# A nanobody against a Bacillaceae LprI family protein

This site asks a binder to cover greasy side chains set among charges. It is built from helices rich in aspartate and glutamate, with exposed aromatic rings between them and a loop offering backbone hydrogen bonds. Burying a ring can pay, but burying a neighbouring charge without a partner has a cost.

The target is a lysozyme inhibitor LprI family protein from Bacillaceae, possibly a single domain of it, and the binder is a 116-residue nanobody. Every structure and effect on binding here comes from computation, not experiment.

Target sequence: MQEEKEIELAKLKEEEETKQRTIEENSLKKEYLQKSDNLENKIIEEAKKVSAHDMPGGFYGQYYDEWDDLLNEVWGVLKDTMPKSEFEKLKSGQIEWIAMKEQNFDEIPDESAWERARGMDYLAFETKDRTYYLIENYMQ

Starting nanobody: QVQLVESGGGLVRTGGSLRLSCAASGSTFNDYLFKWYRQAPGLQREWIATIFPRGVTDYASSVEGRFTGSRENEETVYLYLNNLEPEDTAVYYCEVIIMKLFERYWGQGTQVTVSS

Here is the predicted structure of the unmutated complex.
Amino acid sequence: MQEEKEIELAKLKEEEETKQRTIEENSLKKEYLQKSDNLENKIIEEAKKVSAHDMPGGFYGQYYDEWDDLLNEVWGVLKDTMPKSEFEKLKSGQIEWIAMKEQNFDEIPDESAWERARGMDYLAFETKDRTYYLIENYMQ
Amino acid sequence: QVQLVESGGGLVRTGGSLRLSCAASGSTFNDYLFKWYRQAPGLQREWIATIFPRGVTDYASSVEGRFTGSRENEETVYLYLNNLEPEDTAVYYCEVIIMKLFERYWGQGTQVTVSS
Repeated sequence: MQEEKEIELAKLKEEEETKQRTIEENSLKKEYLQKSDNLENKIIEEAKKVSAHDMPGGFYGQYYDEWDDLLNEVWGVLKDTMPKSEFEKLKSGQIEWIAMKEQNFDEIPDESAWERARGMDYLAFETKDRTYYLIENYMQ
Repeated sequence: QVQLVESGGGLVRTGGSLRLSCAASGSTFNDYLFKWYRQAPGLQREWIATIFPRGVTDYASSVEGRFTGSRENEETVYLYLNNLEPEDTAVYYCEVIIMKLFERYWGQGTQVTVSS
């Protein structure tokens, strides 16, 4: 009877800990979606200052470093919170994404300042998309 | 090659409503920015709404509060036209900008006619 109560209490404690972890993971996803939305909304508001109704060519690329910083922050969170075997599978996917991104970037003409600015636009947009993808699909 | 399909125009009475749609296809990228314009006979084309890739929407003051843009998915947007007035009579155009390629495409337009 005493041993059965101890086993039941341990099961209840384990169930509560699992539930808390799920709540915390959902909170991280919400936090990082908000950080990403804040960055995107900032960029849109800055674009309105130079083009009231549009995103001008060559403009978005100046935010590549900010998206890259956020992507790296998201990656660090996933590395610290995911089961190791799942993270290794994700890491293989990230390597493939980097290779695809760099191949696409290399195919963009770069002889003029306008063409180089367009290439930076691509990198920034691609990095934004990957950031949202990781948050939406791997953060709970 | 991106293709745009606009639809939803027609004839309505004053105070009526319509839903316009704009669908883009044919690109491998999915970060579309959509813009709505209209052009009444004898007037210059007027910007009326921008729908950004994540769904943030901006409106011309002439239609704010009556028109609502929404994104159904990455390739399709709607423009809800409510409380229509005769001065809303125009051809309505959709423009899509493929953000990663910085390419712009226009639709052929859809006629909206508001009768008294």

Numbering is sequential along each chain, with no antibody scheme. In the starting model, the binder's CDR1 and CDR2 reach the target's loop around His53, CDR2 also lies along the helix bearing target Ile44, and CDR3 meets target Tyr122 and Phe125. The starting design is the first lead, and every edit is to the binder.

## Trial 1: Phe29Gly + Arg54Lys + Leu101Lys + Arg104Gly

Compared with the current lead, this binder shows a predicted loss of affinity. Gly29 gives up the ring that rested on target Tyr122. Lys54 still lies against target Glu40 and Tyr132 but lacks arginine's salt bridge to Glu136. Position 101 loses its backbone hydrogen bond to target Arg118, and Gly104 cannot replace the salt bridge to target Asp54. The binder shifts, and its Lys35 also loses Asp54. Fewer charge pairs plausibly explain the decline, but no single edit can be blamed.

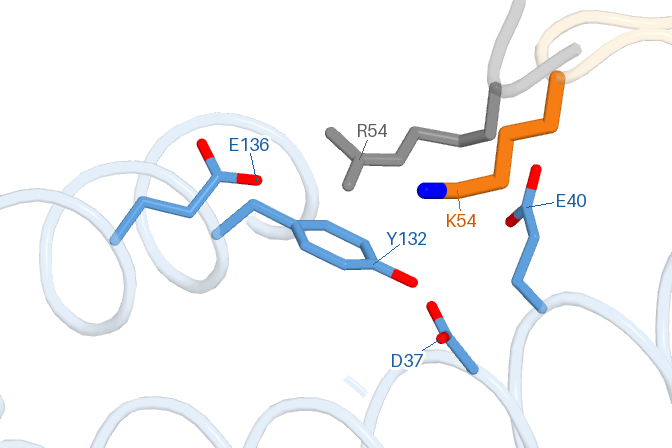
Arg54Lys near target Asp37, Glu40, Tyr132 and Glu136, with the old side chain gray, the new one orange and target residues blue. In every panel, a dashed line is a polar contact in that particular model; the description keeps to bonds found in a majority of the models.

## Trial 2: Asp31Gly + Arg54Lys

Swapping in this pair is expected to leave a much weaker binder, with no reliable placement on the target. Gly31 removes a negative charge near target Asp129, which looks helpful on paper, but also loosens the backbone. Lys54 keeps its charge while losing arginine's broad hydrogen-bonding group. Either could be responsible.

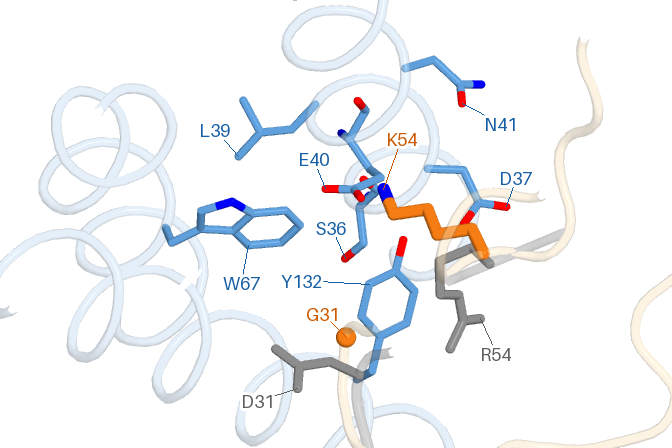
Arg54Lys and Asp31Gly, laid onto the earlier pose, with target residues including Asp37, Glu40, Asn41 and Tyr132.

## Trial 3: Asp31Glu + Asp58Lys

The prediction places this pair far below the current lead and yields no trustworthy complex. Glu31 keeps an acid near target Asp129, while Lys58 puts a positive charge where aspartate lay against target Lys48. Repulsion at either spot is a reasonable guess.

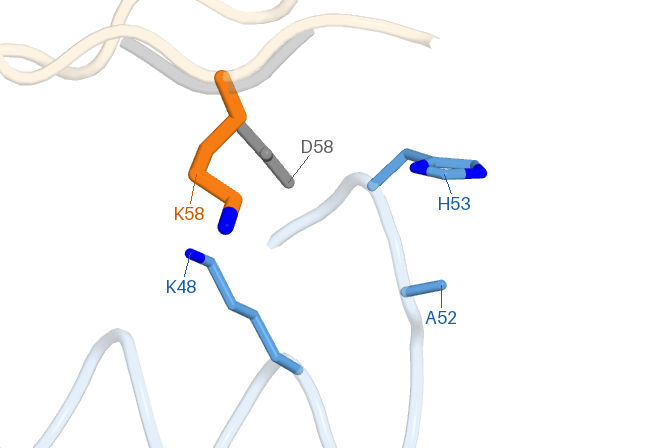
Asp58Lys, laid onto the earlier pose, beside target Lys48, Ala52 and His53.

## Trial 4: Arg54Phe + Met99Phe

The binder carrying both phenylalanines shows a large loss of predicted affinity, and its position becomes uncertain. Phe54 cannot pair with target Glu136 as arginine does. Phe99 replaces a flexible chain against target Met55 and Phe125 with a rigid ring, which may fit poorly.

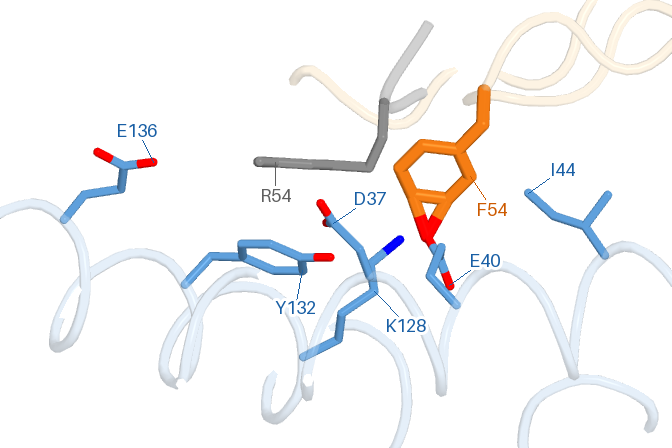
Arg54Phe among target Asp37, Glu40, Ile44, Tyr132 and Glu136.

## Trial 5: Asp31Tyr + Phe102Trp

These edits leave a far weaker binder in the model, without a dependable docking arrangement. Both add bulk, Tyr31 near target Asp129 and Trp102 where phenylalanine covered target Pro56 and Gly57. Crowding is possible at either site.

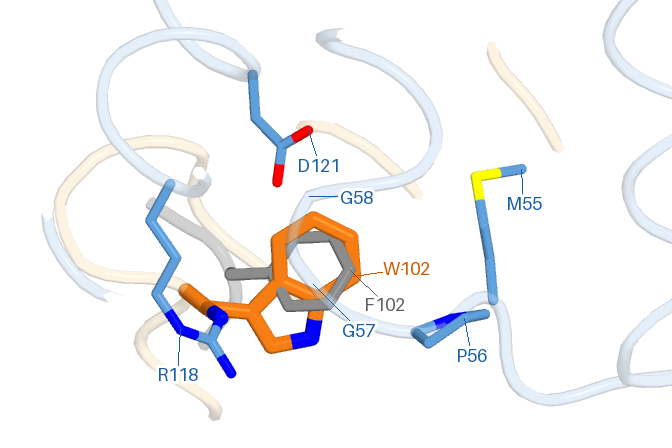
Phe102Trp near target Met55, Pro56, Gly57 and Arg118.

## Trial 6: Phe29Tyr

The computed result puts Phe29Tyr about level with the current lead, so it is not kept. The original ring touches target Tyr122, whereas tyrosine makes no consistent contact. That contact therefore seems to contribute little.

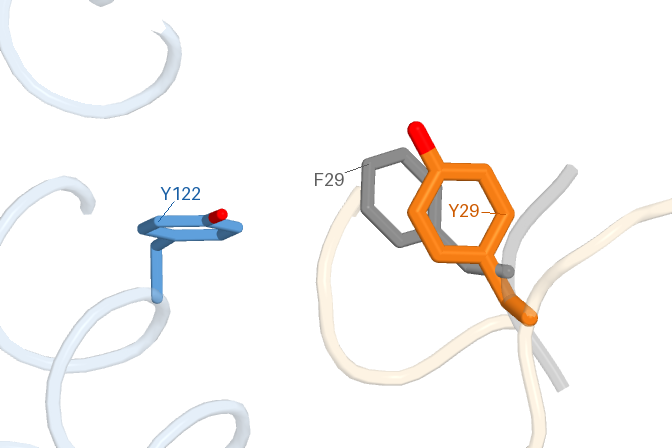
Phe29Tyr with target Tyr122.

## Trial 7: Leu101Phe + Phe102His

Relative to the current lead, this binder shows a predicted gain in affinity. Phe101 rests against target Tyr122, replacing leucine's backbone hydrogen bond to Arg118. His102 leaves target Pro56 and Gly57 for Arg118 and Asp121, hydrogen bonding to the latter. The binder shifts, bringing its Asp31 against target Phe125, while its Lys35 trades the salt bridge to target Asp54 for a bond to the Ser51 backbone.

Ring contact at 101 and a polar ring at 102 plausibly suit this mixed surface, though their shares cannot be separated. Both edits enter the lead.

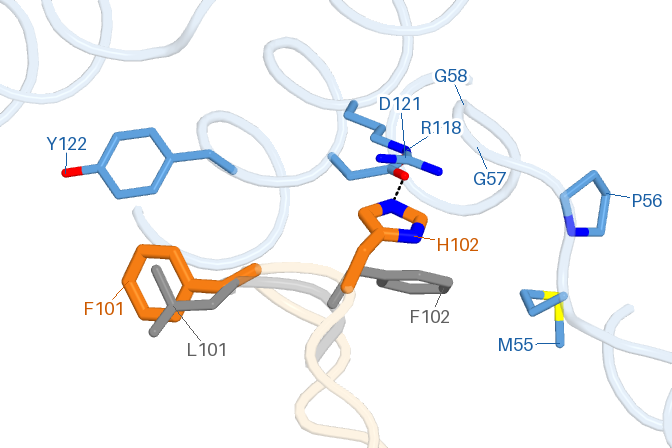
Phe102His and Leu101Phe with target Pro56, Gly57, Arg118, Asp121 and Tyr122.

## Trial 8: Lys100Thr + Arg104Leu

This pair is predicted to weaken binding severely, leaving no credible bound model. Lys100 lies across target Tyr122 and Phe125 and forms salt bridges with Glu126 and Asp129, while Arg104 pairs with target Asp54. Short threonine and nonpolar leucine cannot make those bridges, which probably explains the loss.

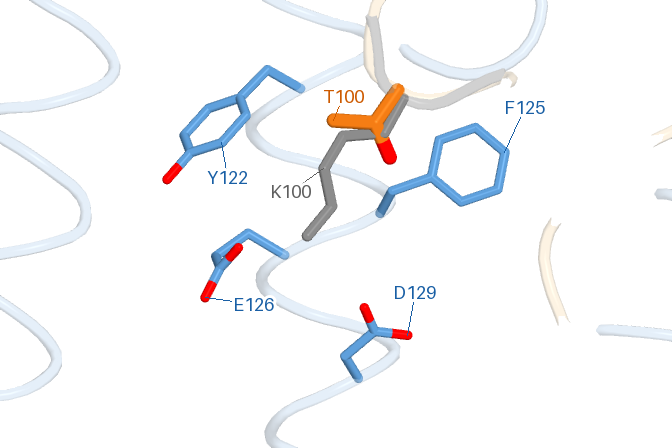
Lys100Thr, laid onto the earlier pose, with target Tyr122, Phe125, Glu126 and Asp129.

## Trial 9: Lys35His + Phe101Arg

Modelling ranks this variant far below the current lead and cannot place it with confidence. Lys35 donates hydrogen bonds to the backbone of target Ser51 and His53, which shorter histidine may not reach. Arg101 removes the ring against target Tyr122 and adds positive charge near Arg118.

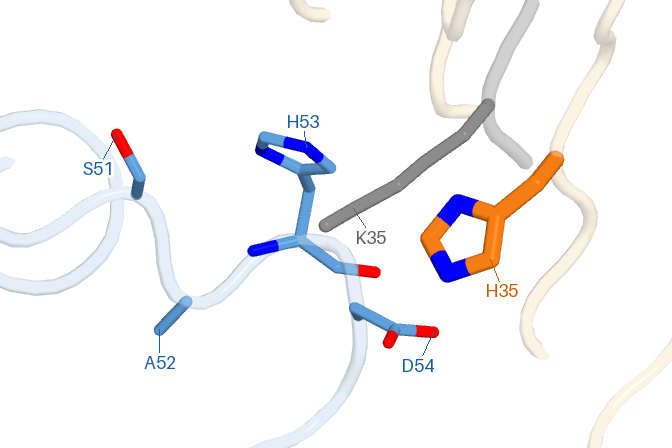
Lys35His beside target Ser51, Ala52, His53 and Asp54.

## Trial 10: Phe52Leu + Pro53Leu + Lys100Arg + His102Phe

Against the current lead, this binder shows a steep drop in expected affinity. Phe52 spans target Ile44, Ala47, Lys48 and Ser51, whereas Leu52 touches only Ala52. Leu53 reaches target Tyr60 and Phe125, and Arg100 keeps lysine's partners. Phe102 meets target Gly57 and Arg118 but cannot hydrogen bond to Asp121.

The binder moves, losing the bond from its Lys35 to target Ser51 and the salt bridge from its Asp31 to target Lys128. The lost ring at 52 and lost polar group at 102 are plausible causes, but neither is isolated.

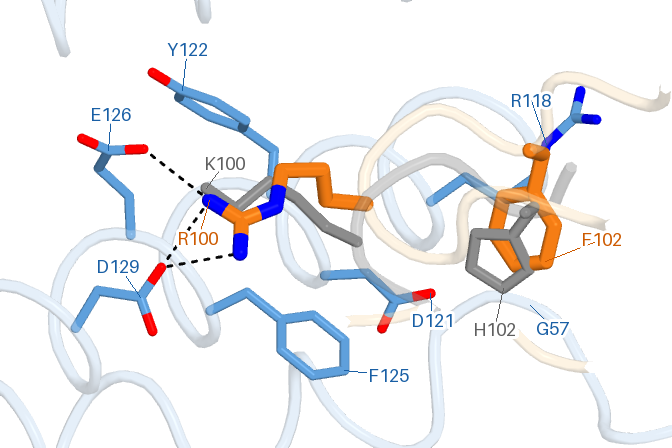
Lys100Arg and His102Phe with target Gly57, Arg118, Asp121, Tyr122, Phe125, Glu126 and Asp129.

## Trial 11: Lys35Tyr

Tyrosine here is expected to make a far weaker binder, and no convincing complex emerges. This single edit shows that position 35 matters. Lysine's slender chain and charged tip probably reach the backbone of target Ser51 and His53 in a way that neither tyrosine nor histidine can copy.

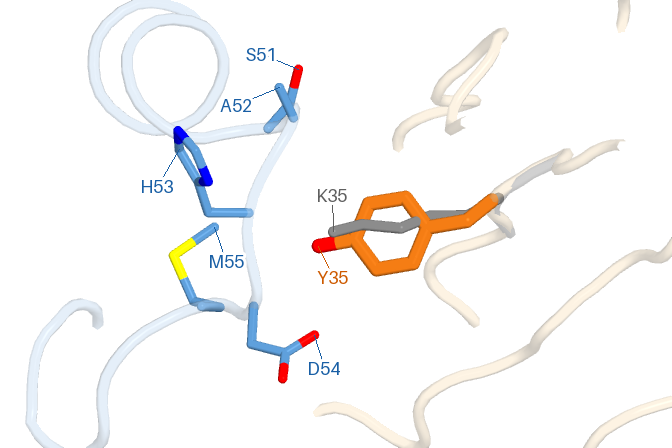
Lys35Tyr, laid onto the earlier pose, beside target Ser51 through Met55.

## Trial 12: Asp31Lys

The calculation puts Asp31Lys far below the current lead, with its placement unresolved. In the lead, Asp31 touches target Phe125 and pairs with Lys128, while sitting near the acids Glu40 and Asp129. Lysine would complement those acids but could repel Lys128 or crowd the site. The contacts do not settle the cause.

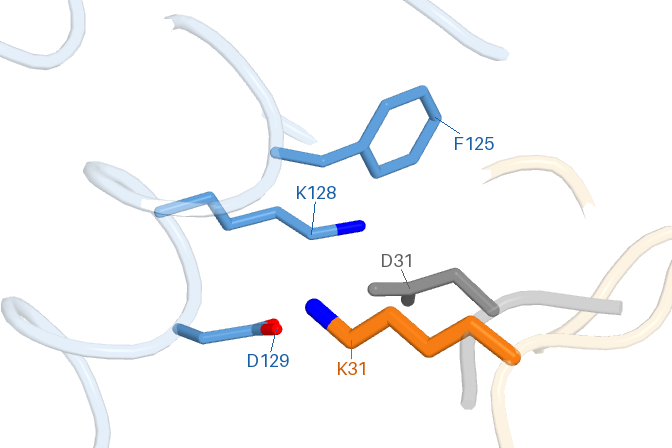
Asp31Lys, laid onto the earlier pose, near target Phe125, Lys128 and Asp129.

## Trial 13: Val56Pro

With Val56Pro, predicted affinity falls sharply and the binding geometry is uncertain. Valine rests on target Ile44 and Lys48. Proline is similarly small and nonpolar, but it restricts the backbone and removes an amide hydrogen, so it may distort CDR2.

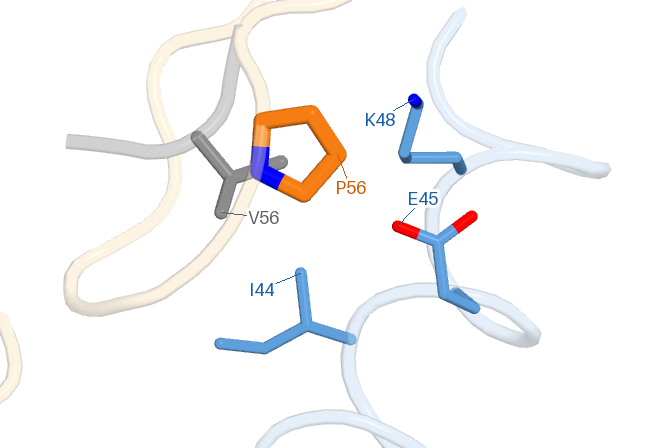
Val56Pro, laid onto the earlier pose, beside target Ile44, Glu45 and Lys48.

## Trial 14: Lys100Arg

Swapping in arginine alone gives a stronger predicted binder. It keeps lysine's contacts with target Tyr122, Phe125, Glu126 and Asp129, and adds a backbone-to-backbone hydrogen bond with Tyr122. Nearby, binder Phe101 gains a backbone bond to target Arg118, and binder His102 exchanges its bond to target Asp121 for one to the Met55 backbone. Binder Asp31 loses both its pairing with target Lys128 and its close approach to Asp129.

Arginine's flat, charged end probably suits rings bordered by acids and helps CDR3 settle. The edit joins the lead, and its presence in trial 10 shows how companion edits can mask a useful one.

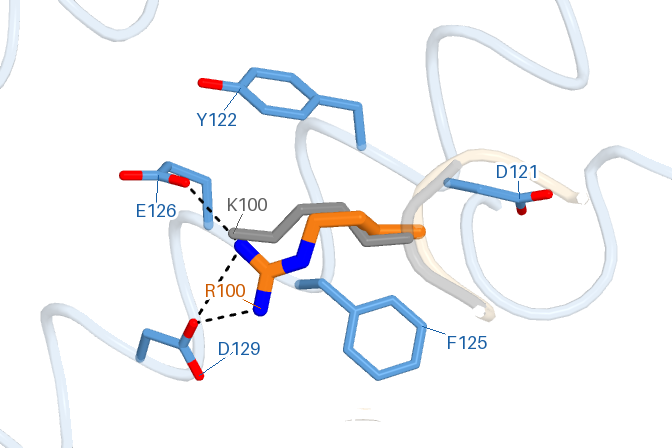
Lys100Arg with target Asp121, Tyr122, Phe125, Glu126 and Asp129.

## Trial 15: Asp31Asn + Arg54Leu

The prediction places this pair below the current lead. Asn31 stays against target Phe125 and adds hydrogen bonds to Lys128 and Asp129. Leu54 still touches target Asp37 and Glu40, but loses arginine's salt bridge to Asp37, hydrogen bond to Asn41 and contact with Ile44. Binder Arg100 and His102 also lose their bonds to the target backbone. Leaving a nonpolar group against acids is the likelier cost, although the edits are not separated.

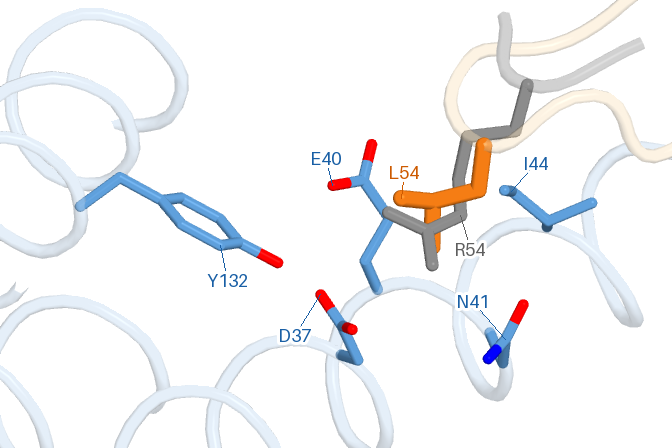
Arg54Leu with target Asp37, Glu40, Asn41, Ile44 and Tyr132.

## Trial 16: Phe29Tyr + Pro53Leu + Met99Leu + His102Tyr

Compared with the current lead, this binder gains predicted affinity. Tyr102 keeps the hydrogen bond to the target's Met55 backbone, adds one to Gly57, and spreads across Met55, Pro56, Gly57, Trp114 and Arg118. Leu53 bridges target Ile44 and Phe125, where proline only grazed Ile44. Leu99 retains methionine's contacts with target Tyr60 and Phe125, and position 29 stays out of steady contact. Binder Asn30 gains a hydrogen bond to target Asp129, while binder Lys35, Trp47 and Thr50 lose their contacts with target Ser51.

The added contacts at 53 and 102 are the most plausible sources of the gain, but neither is tested alone. All four edits are kept.

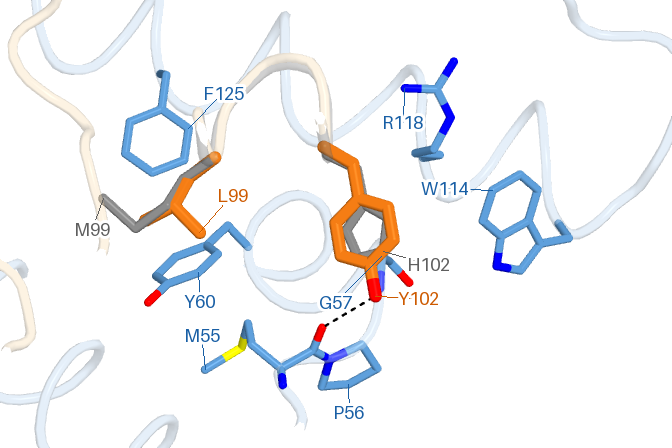
His102Tyr and Met99Leu with target Met55, Pro56, Gly57, Tyr60, Trp114, Arg118 and Phe125.

## The final design

The trial 16 design is the best overall, with a confidently modelled interface and far better predicted binding than the start. It carries Phe29Tyr + Pro53Leu + Met99Leu + Lys100Arg + Leu101Phe + Phe102Tyr.

Final nanobody: QVQLVESGGGLVRTGGSLRLSCAASGSTYNDYLFKWYRQAPGLQREWIATIFLRGVTDYASSVEGRFTGSRENEETVYLYLNNLEPEDTAVYYCEVIILRFYERYWGQGTQVTVSS

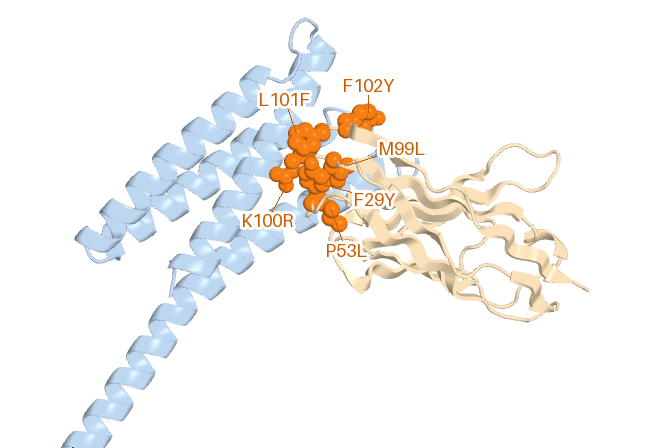
The final complex, with the target pale blue, the binder pale orange and side chains that differ from the start as orange spheres.

## What this target wants

The predictions favor a binder that covers the exposed rings and pairs with the acids around them. The clearest single-edit support is for binder Arg100, lying across target Tyr122 and Phe125 toward Glu126 and Asp129, and for keeping binder Lys35 at the backbone around target His53.

Grouped edits suggest an aromatic ring at binder position 101 for target Tyr122, and a hydrogen-bonding ring at 102, with tyrosine engaging the target's Met55 to Gly57 stretch. Aliphatic chains at binder positions 53 and 99 fit around target Phe125. The favored designs also keep Phe52 and Val56 against the target's Ile44 helix, Arg54 by its acidic patch, and Arg104 paired with target Asp54. Binder position 29 appears to matter little.

The models argue against tyrosine at binder position 35, lysine at 31 and proline at 56. Less directly, they discourage removing the positive charges at 54, 100 and 104, or placing one at 58 beside target Lys48.